Engineer: The target is nucleoid-associated protein JO293_07165: MNPNILKQARQLQQQLAKIQEELGNETVTGMAGSGAVQVTLDGHGQFRAIKVEKSAVDADDVETLEDLIGIAFKDAQTKASELSRARMGPLAGGLGIPGF

The starting design, an 88-residue minibinder, is: STDAKIMTALTKIAEAKNWDEVGEIIRDLSKYVIQFAKENGQTKYSAAQIEEKFKETLKELKEKYGDKPNPLRVTMALQKLVFEILDQ

In silico complex, binder last:
């Protein structure tokens, strides 16, 4: 085994494990209806919470609430993806690979 | 060096925006892993076997993650595969 690749692989694995842990401990909130519906995901995109203000609820118009939930969820998904990408961004600069 | 090319390819996943870009990186990574194995006298897997492992892994990742790659998950999967191939 080439010692340099083994060391680099261990460094990469350690950095990836750290990112995985950080994303699991971080959250993002997607919103719709001026914040009347909020969906919270972690950095892995896992569902954590939903909050619906009473002002967003109309028993005669459930379809609007369903649409707002969908919008908030998509917004949260986008933010989780951006968070994940931001945490991955330093990876190339942090590996200590010869020639960087 | 070939090990630097492998590591550079693995970190480029973080910048990939779609599966076409991931596919391009995987093709390069497969080539570099084959070259590294040859340079270091590793015979556990043939070049064809290594290529097939990367193609299978790309297919599995696309099935699991759908429309867009998950950079962390894709990088973790590929790093594990590279280590398995090269760790004998």
């Amino acid at each position: 085994m080439n010692p340099n690749i083994l060391k680099q692989a261990r460094q990469l694995q350690q950095q990836l494990a750290k990112i995985q842990e950080e994303l699991g401990n971080e959250t993002v909130t997607g919103m719709a209806g001026s914040g009347a519906v909020q969906v919270t995901l972690d950095g892995h995109g896992q569902f954590r919470a939903i909050k619906v203000e009473k002002s967003a609820v109309d028993a005669d118009d459930v379809e609007t609430l369903e649409d707002l939930i969908g919008i908030a969820f998509k917004d949260a998904q986008t933010k989780a993806s951006e968070l994940s990408r931001a945490r991955m961004g330093p990876l190339a600069g942090g590996l200590g690979i010869p020639g960087f | 060096s070939t090990d630097a090319k492998i590591m550079t390819a693995l970190t480029k996943i973080a910048e990939a925006k779609n599966w076409d870009e991931v596919g391009e990186i995987i093709r390069d990574l497969s080539k570099y892993v084959i070259q590294f194995a040859k340079e270091n006298g590793q015979t556990k897997y043939s070049a064809a076997q290594i290529e097939e492992k990367f193609k299978e892994t790309l297919k599995e990742l696309k099935e699991k993650y759908g429309d867009k790659p998950n950079p962390l998950r894709v990088t973790m999967a590929l790093q594990k595969l590279v280590f398995e191939i090269l760790d004998q």

Where do they meet?

Analyst: All structures and binding outcomes here are computed; none comes from an experiment. The binder's helices 1 and 4 cover a largely hydrophobic, helical surface that includes target I5, A9, L12, L16, M88 and L91. Each mutant is compared with its parent, the best design so far.

Engineer: True or false: with Q42->L, the binder no longer binds as well as the parent.

Analyst: False; predicted binding is about the same. This loop glutamine only grazes target M1, and leucine finds no lasting contact. The parent stays.

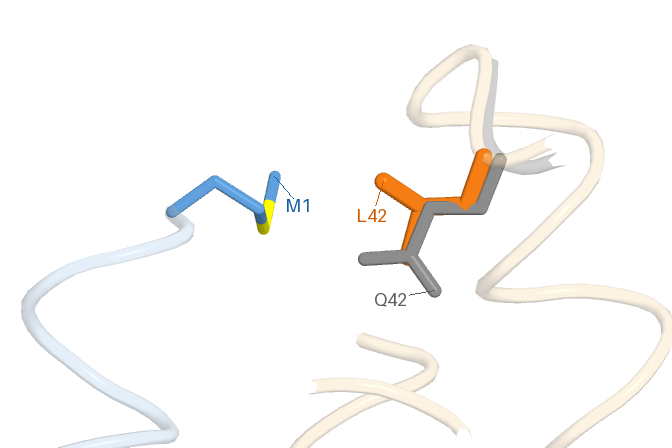
Q42->L near target M1, with the old side chain gray, the new one orange and the target blue. Throughout, dashed lines are the polar contacts of just the one model drawn; the text follows the consensus of the predictions, so the two can differ.

Engineer: What happens with D3->L, T8->M, A14->M and M76->N?

Analyst: Predicted binding drops sharply. In the parent, D3 touches target I5, A14 meets target M88, and M76 rests on target L16 and Q20; T8 has no steady partner. The mutant cannot be placed reliably. Short, polar asparagine may suit target L16 poorly, but no mutation is isolated.

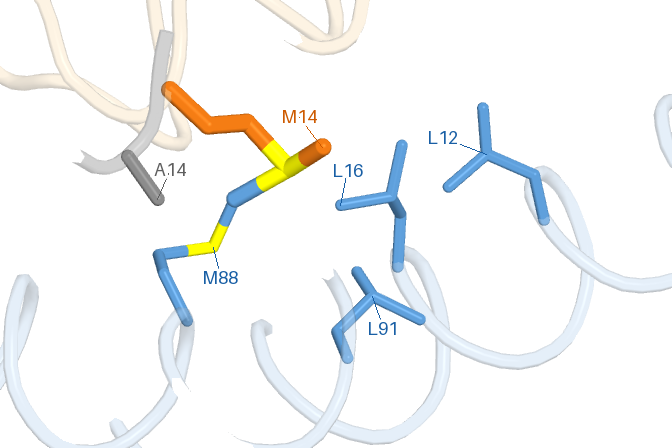
A14->M with target L12, L16, M88 and L91.

Engineer: Is binding impaired by D3->E?

Analyst: No, it's predicted to be preserved. In helix 1, the longer glutamate keeps the packing on target I5 and adds hydrogen bonds to target N4, Q8 and the I5 backbone. These bring no clear gain, perhaps because water competes for them, so D3 stays.

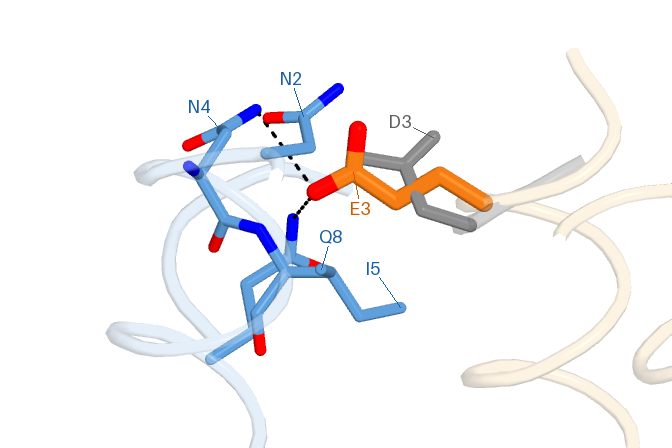
D3->E with target N2, N4, I5 and Q8.

Engineer: True or false: T8->Y, L10->G, K17->Y and M76->T weaken binding.

Analyst: True, and by a large predicted margin, with no dependable bound structure. Binder T8 and K17 have no steady contacts, but L10 covers target L12, and M76 covers target L16 and Q20. Shrinking both plausibly strips away packing, and glycine may also loosen helix 1.

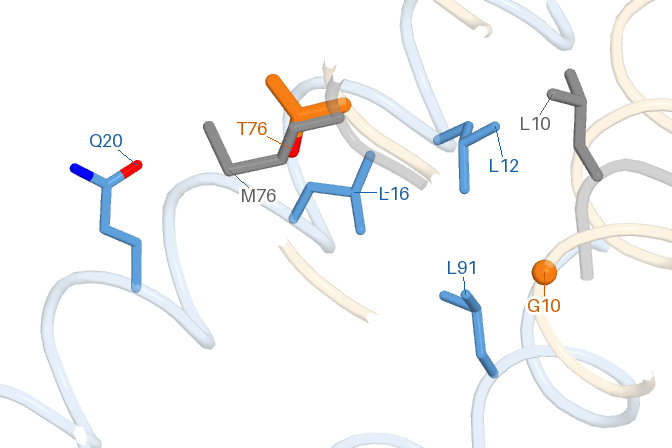
M76->T and L10->G, overlaid on the parent's pose, with target L12, L16, Q20 and L91.

Engineer: Suppose I introduce E15->N. What happens?

Analyst: Modelled binding stays put. This helix 1 glutamate has no stable contact, and asparagine merely brushes target G89 and A92. It isn't kept.

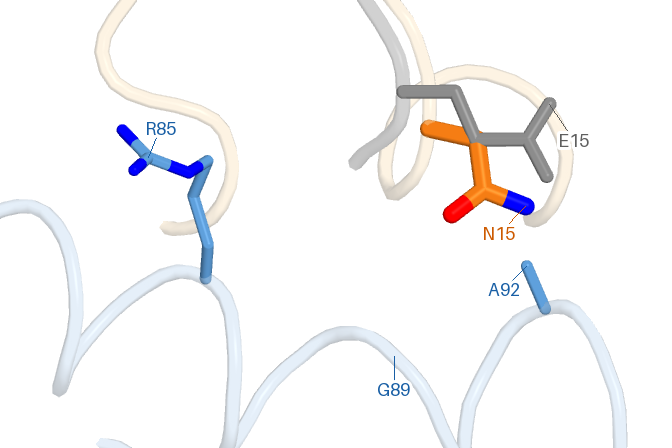
E15->N with target R85, G89 and A92.

Engineer: Is binding impaired by Q42->W, R73->L, T75->K and F83->V?

Analyst: Yes, severely in the prediction, and the binding mode becomes uncertain. Binder Q42 and R73 hardly reach the target, whereas T75 sits against target L16 and M88, and F83 against target A9. Burying lysine's charge among hydrophobic residues is a likely cost, though the other mutations may contribute.

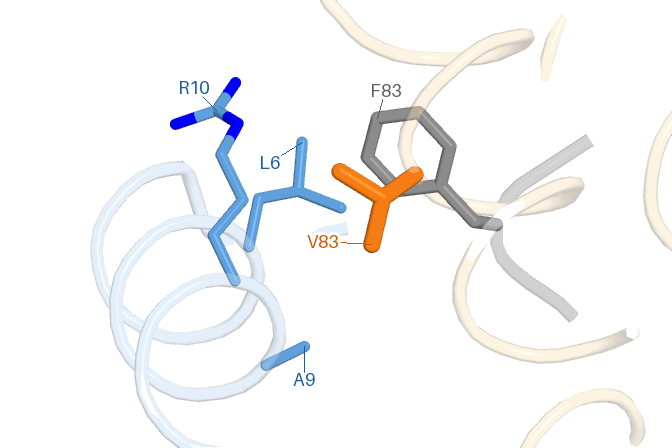
F83->V with target L6, A9 and R10.

Engineer: True or false: with F83->I, the binder binds less well.

Analyst: False; it's predicted to bind better. In helix 4, phenylalanine contacts target A9, while isoleucine reaches both A9 and R10. Elsewhere, binder M7 gains target A9, R73 hydrogen-bonds to target Q20, and the A16 backbone bonds to target R85, although Q79 loses target L12. A smaller hydrophobic side chain may let the helices settle together. This mutant becomes the parent.

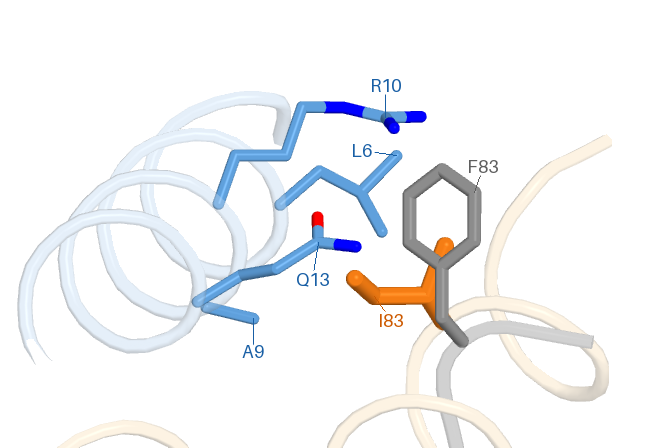
F83->I with target L6, A9, R10 and Q13.

Engineer: What does A16->P do to binding?

Analyst: Computed binding holds steady. This loop residue bonds to target R85 through its backbone, and proline retains that bond. Binder K17 gains packing on the same arginine without clear benefit, so A16 stays.

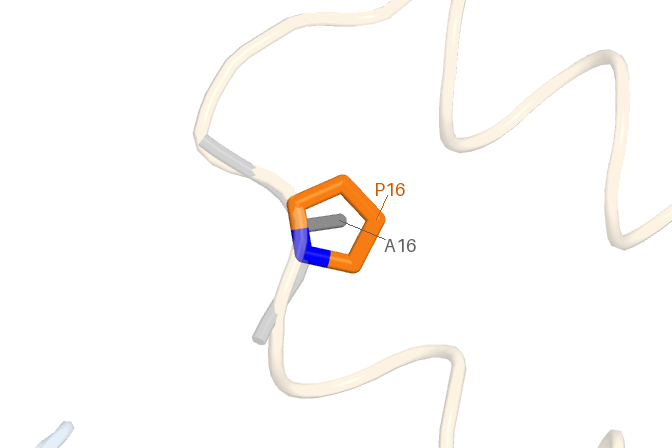
A16->P in the binder, with no target residue near enough to draw.

Engineer: Does Q79->V impair binding?

Analyst: Not at all; predicted binding is enhanced. This helix 4 glutamine touches target Q13, while valine contacts A9 and L12 as well. A compact nonpolar side chain probably matches that patch better, even though binder P71 loses packing on target R85 and T75 on target M88. V79 joins I83 in the parent.

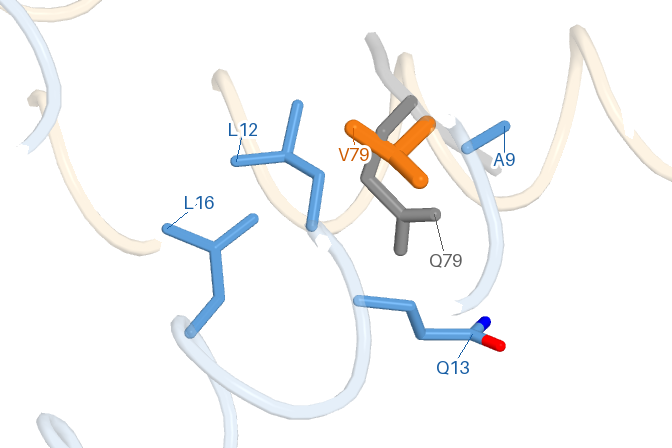
Q79->V with target A9, L12, Q13 and L16.

Engineer: True or false: T11->G weakens binding.

Analyst: False; it's expected to bind about as well. From helix 1, threonine only skims target L91 and A92, and glycine still skims A92, so little is lost. The parent is unchanged.

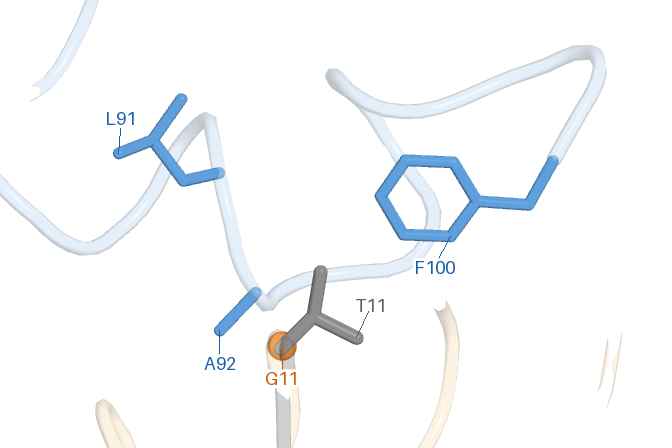
T11->G with target L91, A92 and F100.

Engineer: What if I combine E15->D, I83->V, L86->Q and Q88->M?

Analyst: Predicted binding decreases. Aspartate loosens position 15's contact with target A92. Valine at 83 keeps target A9 and R10 but trades Q13 for L6. Glutamine at 86 only grazes target I5, where leucine packs, and position 88 loses a faint contact with target M1. Poorer hydrophobic coverage may be responsible, but the effects can't be separated.

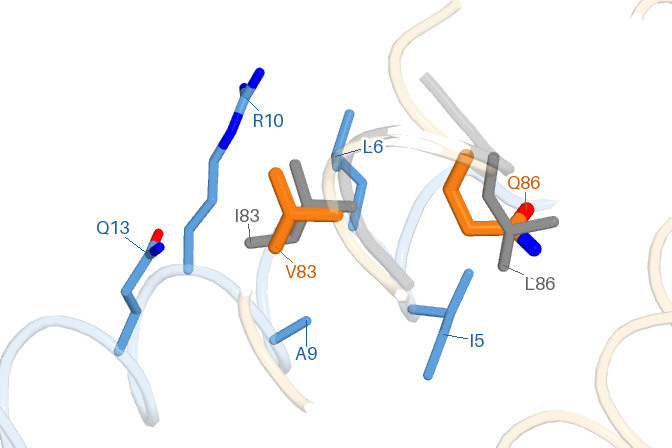
I83->V and L86->Q with target I5, L6, A9, R10 and Q13.

Engineer: Is binding impaired by K17->D, R73->K, D87->S and Q88->N?

Analyst: No, it's preserved in the model. Lysine at 73 keeps the hydrogen bond to target Q20, and loop positions 17 and 88 have little contact to lose. Serine at 87 still touches target L6 but gives up the salt bridge to target R10, suggesting that bridge is dispensable. None is carried forward.

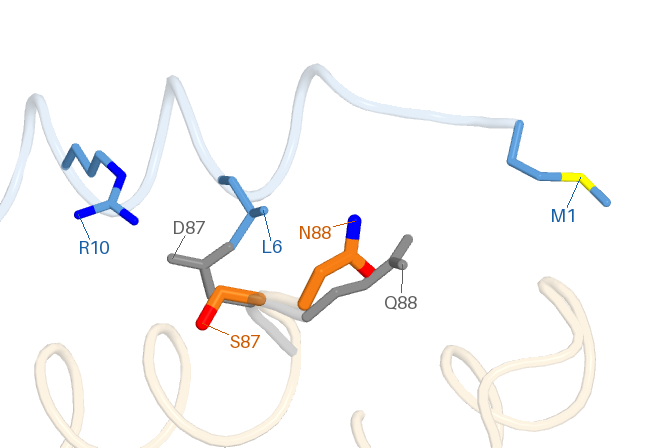
D87->S and Q88->N with target M1, L6 and R10.

Engineer: True or false: D3->P, A14->L, P71->A and V79->Y leave the binder weaker.

Analyst: True; predicted binding is far weaker, with no trustworthy arrangement of the complex. In the parent, D3 meets target I5, A14 meets target M88, P71 is marginal, and V79 nestles against target A9, L12 and Q13. Extra bulk at 14 or 79 could push the helices apart.

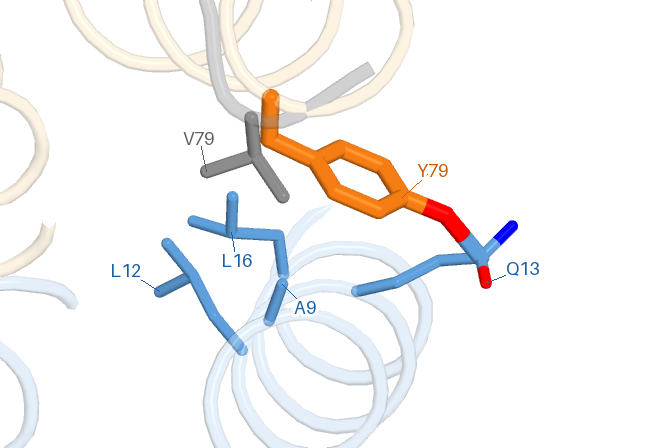
V79->Y with target A9, L12, Q13 and L16.

Engineer: What happens with M7->T, M76->I, V79->W and D87->W?

Analyst: Computed binding falls steeply, and the mutant's contacts can't be assigned. All four original residues touch the target: M7 at I5, Q8, A9 and L12; M76 at L16 and Q20; V79 at A9, L12 and Q13; and D87 at L6 and R10. Crowding by tryptophan and losing flexible M76 are both plausible causes.

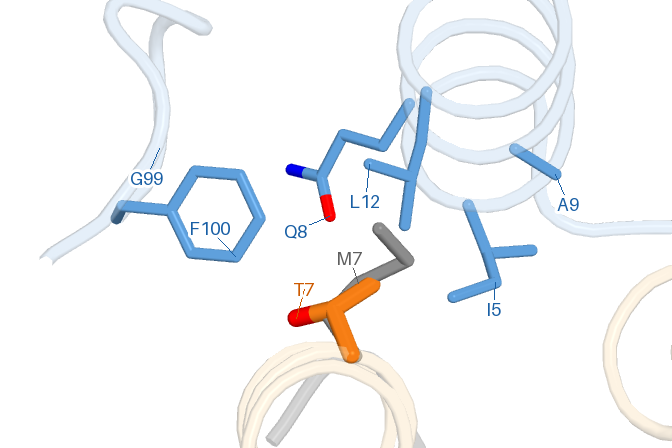
M7->T with target I5, Q8, A9 and L12.

Engineer: Is binding impaired by R73->M?

Analyst: No, it's predicted to hold. Methionine in helix 4 loses arginine's hydrogen bond to target Q20 and hardly reaches that residue, so the bond seems to matter little. R73 stays.

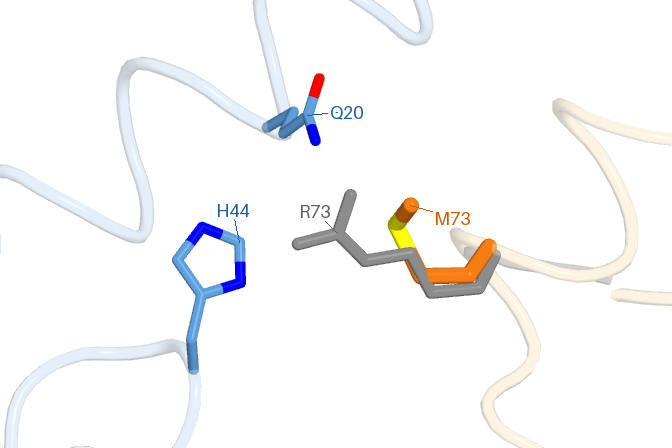
R73->M with target Q20 and H44.

Engineer: True or false: with T11->Y, binding falls below the parent's.

Analyst: False; modelled binding is about equal. Tyrosine replaces threonine's glancing contacts with packing on target L12 and L91. The contacts don't explain why this brings no gain, and it isn't kept.

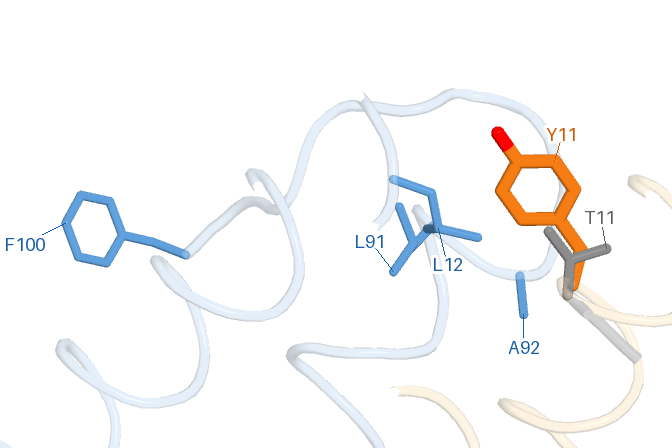
T11->Y with target L12, L91, A92 and F100.

Engineer: Suppose I introduce M7->S, T11->G, Q42->L and T75->M. What happens?

Analyst: Predicted binding increases, and all four are kept. In helix 4, threonine at 75 touches only target L16, whereas methionine spans L12, L16, M88 and L91. Serine at 7 gives up packing on target I5, Q8, A9 and L12, but contacts target L95 and hydrogen-bonds to its backbone. Binder G11 brushes target L91, A92 and G94, L42 meets target M1, and A14 gains target A92. T11->G alone is neutral, as is Q42->L in the starting design, which points toward M75, S7 or a joint effect.

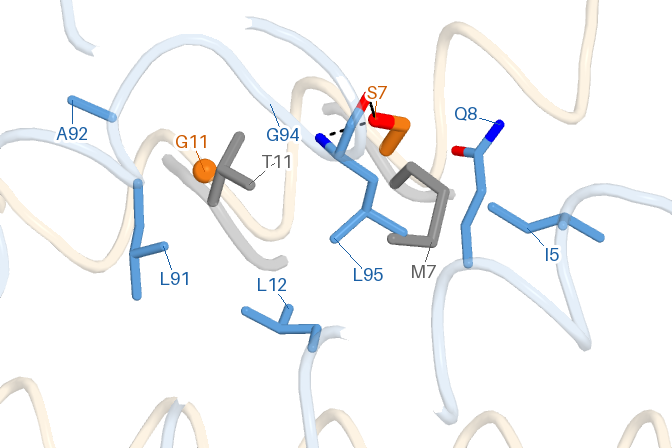
M7->S and T11->G with target I5, Q8, L12, L91, A92, G94 and L95.

Engineer: Which design comes out best overall?

Analyst: That last mutant, predicted to bind far better than the start. It carries M7->S, T11->G, Q42->L, T75->M, Q79->V and F83->I: STDAKISTALGKIAEAKNWDEVGEIIRDLSKYVIQFAKENGLTKYSAAQIEEKFKETLKELKEKYGDKPNPLRVMMALVKLVIEILDQ

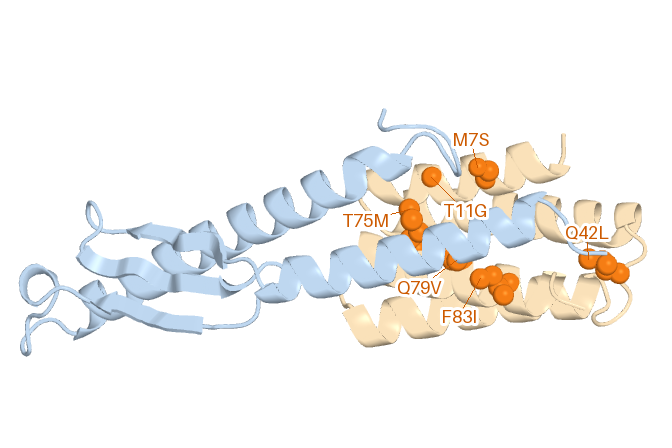
The final complex, with the target pale blue, the binder pale orange and side chains that differ from the start as orange spheres.

Engineer: So what does this target want from a binder?

Analyst: The predictions favor a well-fitted hydrophobic face on helix 4. Compact, branched V79 and I83 against the target's A9 to Q13 stretch have the clearest support, since each helps as a single mutation. Binder L72, M75 and M76 put longer nonpolar side chains around target L16, and L86 covers target L6. On helix 1, small S7, G11 and A14 accommodate the target's M88 to L95 stretch, though the gain with S7, G11 and M75 appears only in combination.

Adding or removing polar bonds at binder positions 3, 73 and 87 changes predicted binding little. The predictions disfavor combinations that put large aromatics at 79, place a charge at 75, replace M76, or remove leucine at 10 or 86. Each of those warnings rests on mutants with several changes at once.